The site on this target, a bacterial protein of the polyketide cyclase/dehydrase and lipid transport family, poses a problem of mixed chemistry. Aromatic and aliphatic side chains are spread over loops, strands and a helix, with lysines among them. A binder must cover the greasy patches while accommodating those charges.

Target sequence: MKIRTEIIINASKEKVWDILTDFGNYSSWNPFIIQSKGQAVVGNKLTNTMKNGDKDMTFKPTILKVESYRYFDWLGSLWFKGLFDGHHYFEIEEINPNQVKLNHGENFSGILSKMILNKIGDQTRENFVKMNMALKEKAEG

Starting binder, a 76-residue minibinder with three helices: DDLELDDDLTPEQKRAVREVYRFIKENRDEVLEGFRENPEFDVDPETGYERLLDRAKNNPDDAVEFLKFLKFYGLV

The predicted pose of the binder on its target:
């Protein structure tokens, strides 16, 4: 099961990348991942506090791949790998030096993935869109 | 209520194990289908379901984290 969002951002790939990988500053702009700690280095675990309505929860996904100014992702597993896994990615497609398309999505897998996504998929997609809009505002401002 | 838990568990751990156990039981059909769709576990769905219940009882700290996840998304 998959969530896919995209947004056009009128900024350079370097600026968008720098904002996305500045995890310590997420608390200043990001309405979905309201706090983050770590580095965009393969094998590193992030500490991400996510918001859903008036609730929050902290997740510790592992960075899987980093291609500077183009792509990075992480994998989070709930309880154990194969129960409910989220492969979260950001892909920056340069349109021109001052304009990019950001692809922001997640691939869900595991025993509980259908059951959970059937209940929370629309809400999760809305949270990705909110983050994308906030990123656009920060990068363009 | 019928689930007998180790006296060494904290009240939070006991509550979490009971709630997760109940969640898995209440969603038995979805869990069985999940095992059918994920053959890499190489286990028949009924055995996989029973092992998942056993993991909830035997891993109380994991049950605490899973309950937080369930509440975060309003699943319980």

All structures and outcomes here are computed, and none has been measured. Every swap is made in the binder, on the running best.

## Candidate 1: position 56

Alanine 56, which rests against target Trp79 from the second helix, changes to isoleucine. The score is essentially unchanged, so the starting design stays. Isoleucine also meets Trp79, but binder Leu52 loses that contact, suggesting that the extra bulk merely redistributes packing.

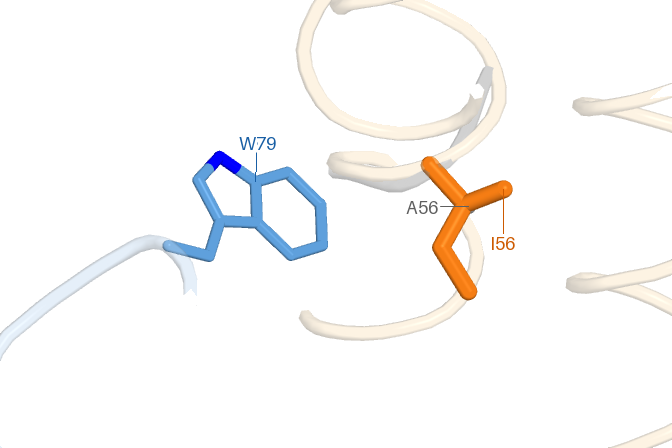
Alanine 56 to isoleucine beside Trp79, with the old side chain gray, the new one orange and the target blue. In every panel, a dashed line is a polar contact in that particular model; a bond that most other predictions lack is treated as absent in the text.

## Candidate 2: position 73

The swap is tyrosine 73 to leucine, where the third helix touches target Ile120. The two designs are level by the score. Leucine still reaches Ile120, so the aromatic ring appears dispensable.

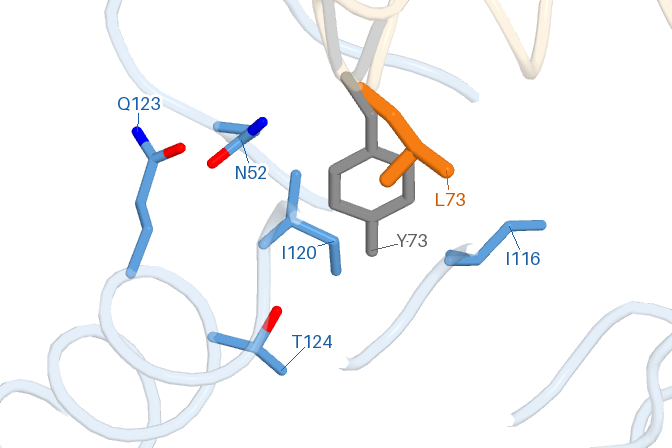
Tyrosine 73 to leucine among target Asn52, Ile116, Ile120, Gln123 and Thr124.

## Candidate 3: position 23

Phenylalanine 23, lying against target Met115 in the first helix, becomes tryptophan. This candidate is superior by the score and becomes the running best. Tryptophan keeps the contact, and its broader ring probably suits the flexible, sulfur-containing methionine. Elsewhere, binder Glu65 gains target Leu78, and binder Asp62 now bonds to target Trp79 through a backbone hydrogen bond.

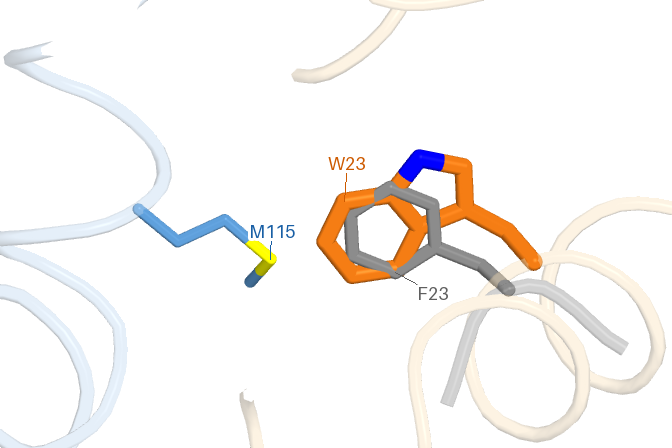
Phenylalanine 23 to tryptophan beside target Met115.

## Candidate 4: positions 55 and 72

Arginine 55 to alanine comes with phenylalanine 72 to aspartate. The arginine touches target Trp79, while the phenylalanine lies across the target's strands, contacting Met50, Lys51, Asn52, Lys55, Asp56, Met57 and Phe59. By the score, the pair is far inferior. Alanine still touches Trp79, but aspartate retains only Lys55 and a backbone hydrogen bond with Asn52. Removing the ring from this largely nonpolar patch is the likely cause, though neither swap is tested alone.

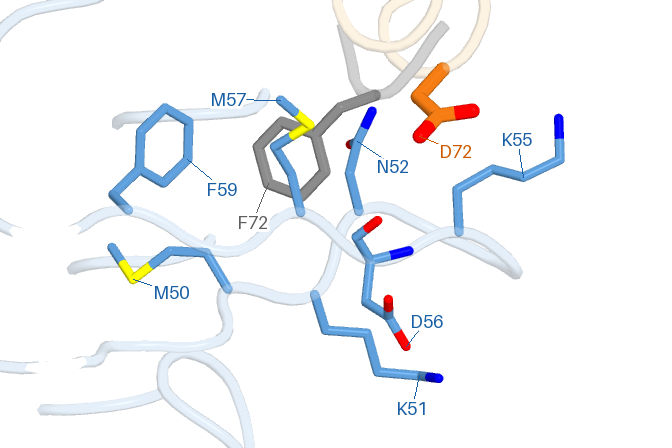
Phenylalanine 72 to aspartate among target Met50, Asn52, Lys55, Met57 and Phe59.

## Candidate 5: positions 41 and 62

The swaps are phenylalanine 41 to glutamine, in a loop contacting target Phe80, Gly82 and Ile111, and aspartate 62 to glycine, at the hydrogen bond with target Trp79. The score hardly moves, and neither is kept. Glutamine holds only Ile111, and glycine just grazes Trp79. The lost contacts may matter little, or be offset by new ones, such as binder Phe66 against target Leu83.

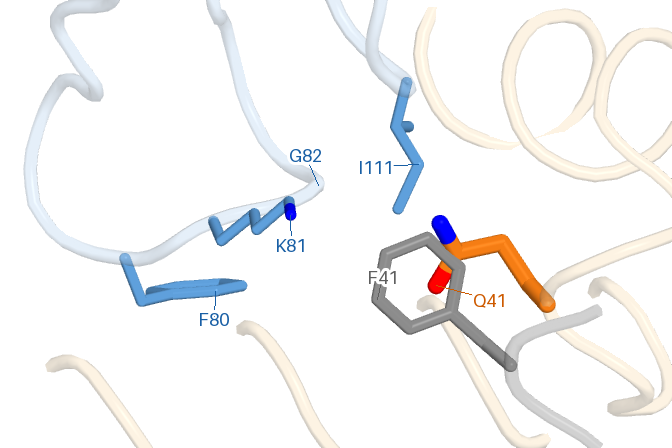
Phenylalanine 41 to glutamine near target Phe80, Lys81, Gly82 and Ile111.

## Candidate 6: positions 69 and 75

Phenylalanine 69, seated among target Met57, Leu78, Phe84 and Ile116, becomes tryptophan. Leucine 75, against target Ile116 and Lys119, becomes methionine. The result is inferior by the score. Both keep their partners, and tryptophan adds target Phe59, while binder Phe41 loses target Phe80. The larger ring may crowd its pocket, but the methionine could also be responsible.

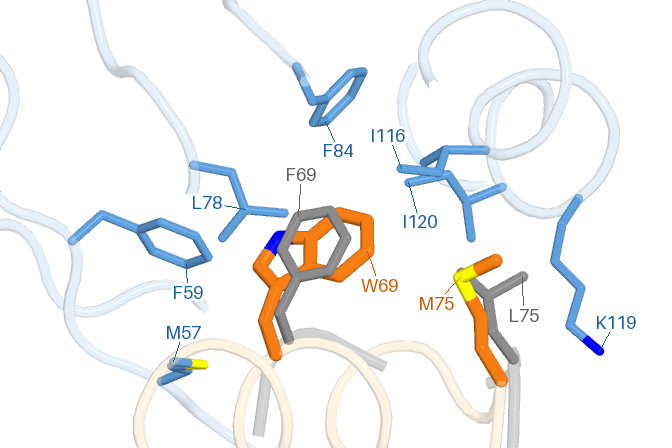
Phenylalanine 69 to tryptophan and leucine 75 to methionine, with target Met57, Phe59, Leu78, Phe84, Ile116 and Lys119.

## Candidate 7: position 56

Alanine 56, now only brushing target Trp79, changes to valine. The score rates this candidate inferior. Valine meets Trp79 and binder Leu52 loses it, much as with isoleucine, which was neutral in the starting design. Added bulk brings no benefit in either case, and the contacts do not explain why valine fares worse.

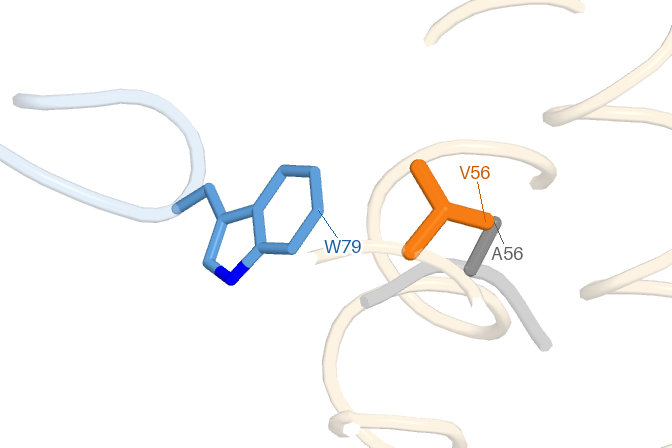
Alanine 56 to valine beside target Trp79.

## Candidate 8: position 30

Glutamate 30, touching target Met115 from the first helix, is shortened to aspartate. It is about even by the score, and glutamate stays. Aspartate preserves the contact, so the extra methylene seems unnecessary.

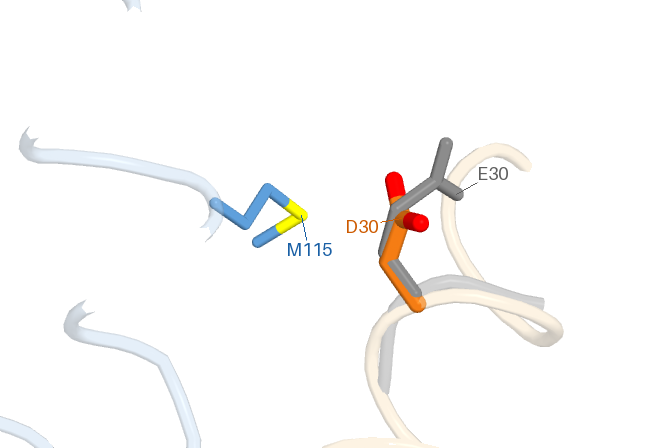
Glutamate 30 to aspartate beside target Met115.

## Candidate 9: positions 71 and 73

Lysine 71 to glutamate is paired with tyrosine 73 to asparagine. The lysine only skims target Lys55, and the tyrosine touches target Ile120. Superior by the score, the pair joins Trp23 in the running best. Both contacts remain much as before, and binder Asn38 gains target Ile111. An acid near Lys55 could relieve charge repulsion, although no salt bridge appears, and asparagine may suit a partly polar neighborhood. The credit cannot be divided.

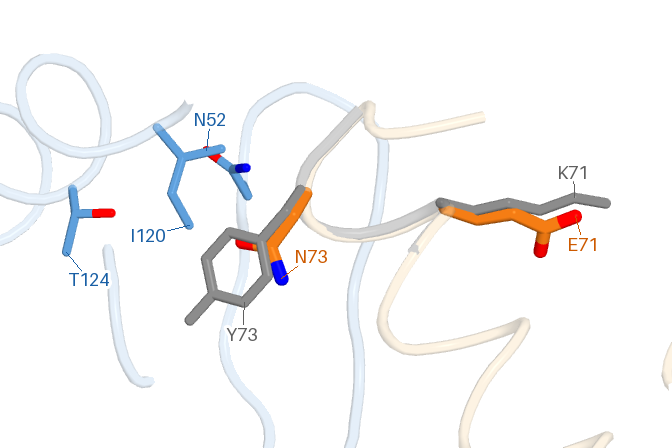
Tyrosine 73 to asparagine and lysine 71 to glutamate, with target Asn52, Ile120 and Thr124.

## Candidate 10: positions 56 and 59

Alanine 56 to valine, at the edge of target Trp79, is combined with asparagine 59 to histidine, at a loop position with no lasting target contact. This combination proves far inferior by the score. Valine leans on Trp79, histidine grazes it, and binder Asn38 loses target Ile111. Valine alone was already unfavorable, and histidine may add crowding around the same ring.

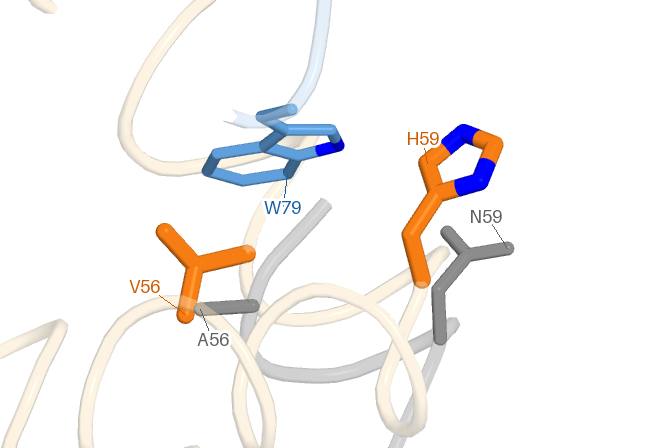
Alanine 56 to valine and asparagine 59 to histidine near target Trp79.

## Candidate 11: positions 23 and 34

In the first helix, tryptophan 23 on target Met115 becomes isoleucine, and glycine 34, scarcely touching target Ile111, becomes phenylalanine. The score puts the result far below the running best. Isoleucine nearly loses Met115, while phenylalanine presses on target Gly110 and Ile111. Binder Glu30 gains hydrogen bonds to the target backbone, but binder Glu37 loses its salt bridge to target Lys114. The helix seems to shift, through lost aromatic packing, new bulk or both.

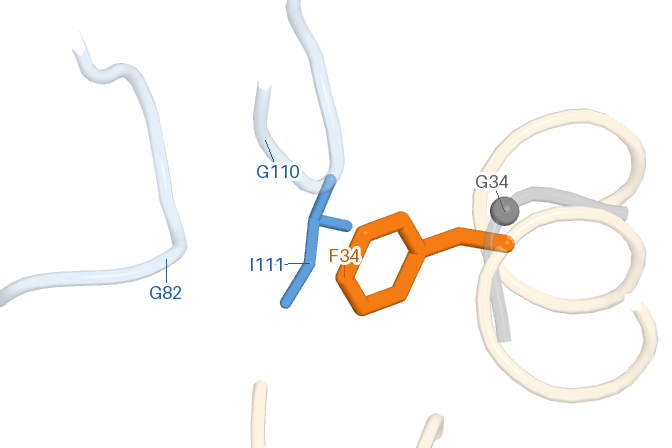
Glycine 34 to phenylalanine near target Gly82, Gly110 and Ile111, with the old binder overlaid on the new pose.

## Candidate 12: position 66

The swap is phenylalanine 66 to valine, where the third helix meets target Leu78, Trp79 and Leu112. Valine is inferior by the score. It keeps the first two partners but falls short of Leu112, probably leaving this hydrophobic space underfilled.

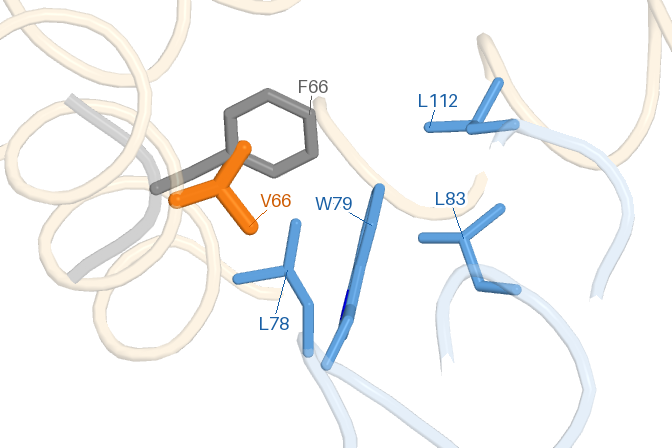
Phenylalanine 66 to valine among target Leu78, Trp79, Leu83 and Leu112.

## Candidate 13: positions 3 and 30

Leucine 3, which has no persistent target contact, becomes valine, and glutamate 30 on target Met115 becomes aspartate. Together they are inferior by the score. Valine also stays clear of the target, and aspartate keeps Met115. Since aspartate was neutral earlier, suspicion falls on position 3, though its contacts offer no explanation.

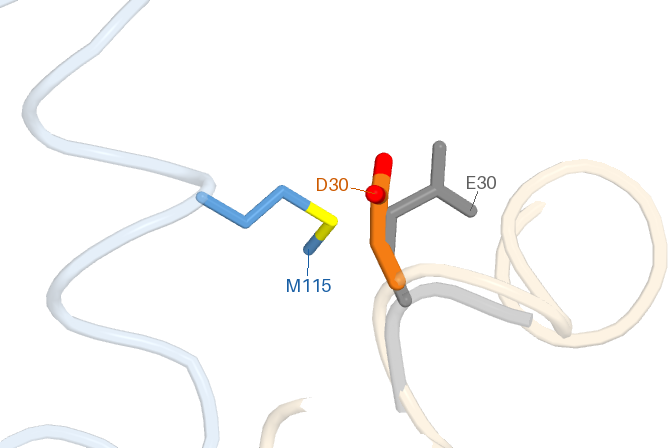
Glutamate 30 to aspartate next to target Met115.

## Candidate 14: positions 56 and 71

Alanine 56 to valine accompanies glutamate 71 to leucine. The old residues make only glancing contact with target Trp79 and Lys55, respectively. By the score, the candidate is inferior. Valine again gains Trp79 as binder Leu52 loses it, and the new leucine remains marginal to Lys55. Valine could account for the decline, so the value of the charge at 71 stays unresolved.

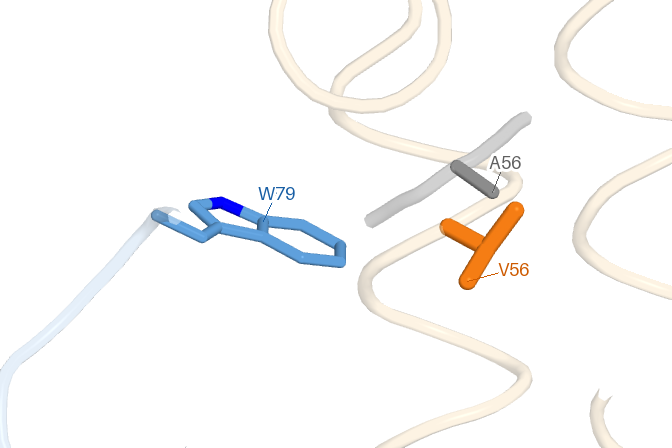
Alanine 56 to valine against target Trp79.

## Candidate 15: position 30

Glutamate 30, against target Met115, changes to aspartate, this time alone in the design carrying Glu71 and Asn73. The score shows no real difference, and glutamate stays. The contact persists, and the result strengthens the inference that the position 3 swap hurt candidate 13.

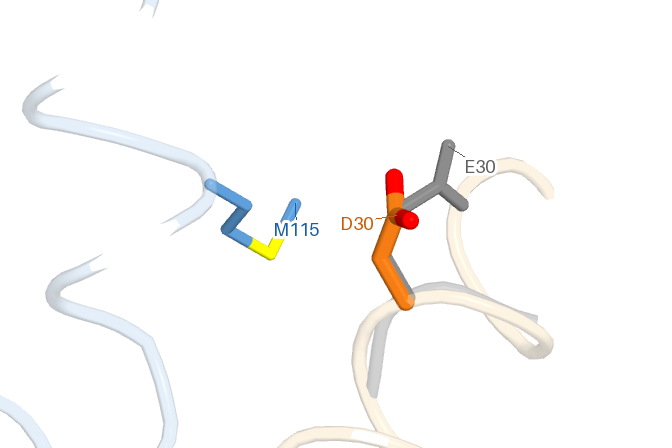
Glutamate 30 to aspartate alongside target Met115.

## Candidate 16: positions 55 and 66

Arginine 55, on target Trp79, becomes glutamate, while phenylalanine 66, on target Leu78, Trp79 and Leu112, becomes tyrosine. The pair is far inferior by the score. Both keep their partners, so lost packing at these positions is no explanation. Burying a hydroxyl among nonpolar groups may be costly, as may replacing a cation with an acid beside the tryptophan ring.

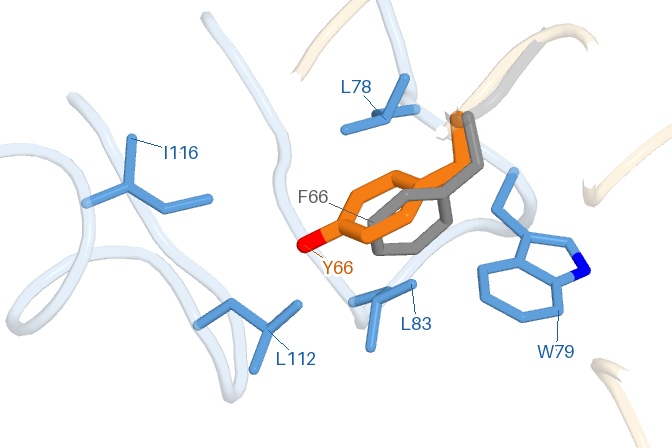
Phenylalanine 66 to tyrosine among target Leu78, Trp79, Leu83, Leu112 and Ile116.

## What the target wants

The overall best is candidate 9, carrying phenylalanine 23 to tryptophan, lysine 71 to glutamate and tyrosine 73 to asparagine. It is far superior to the start by the score, and its interface is predicted with confidence.

Final binder: DDLELDDDLTPEQKRAVREVYRWIKENRDEVLEGFRENPEFDVDPETGYERLLDRAKNNPDDAVEFLKFLEFNGLV

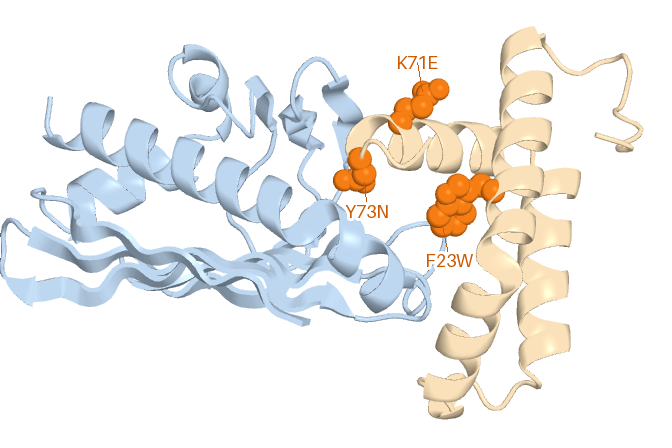
The final complex, with the target pale blue, the binder pale orange and the side chains changed from the start as orange spheres.

The predictions favor an interface carried by aromatic binder residues: Trp23 on target Met115, Phe66 between target Leu78, Trp79 and Leu112, Phe69 in the pocket bounded by target Met57, Phe84 and Ile116, and Phe72 across the target's strands. Single swaps support the choices at 23 and 66, whereas the evidence for 69 and 72 comes from pairs.

Around these, the predictions favor the polar pair Glu71 and Asn73, and keeping the binder's Ala56, Arg55, Gly34 and Leu3, although the last three are changed only in combination. Position 30 accepts either acid, and positions 41 and 62 tolerate glutamine and glycine together. The predictions argue against valine at 56 or 66 and, less directly, against an acid at 72, a hydroxyl at 66, a larger ring at 69 or loss of the ring at 23.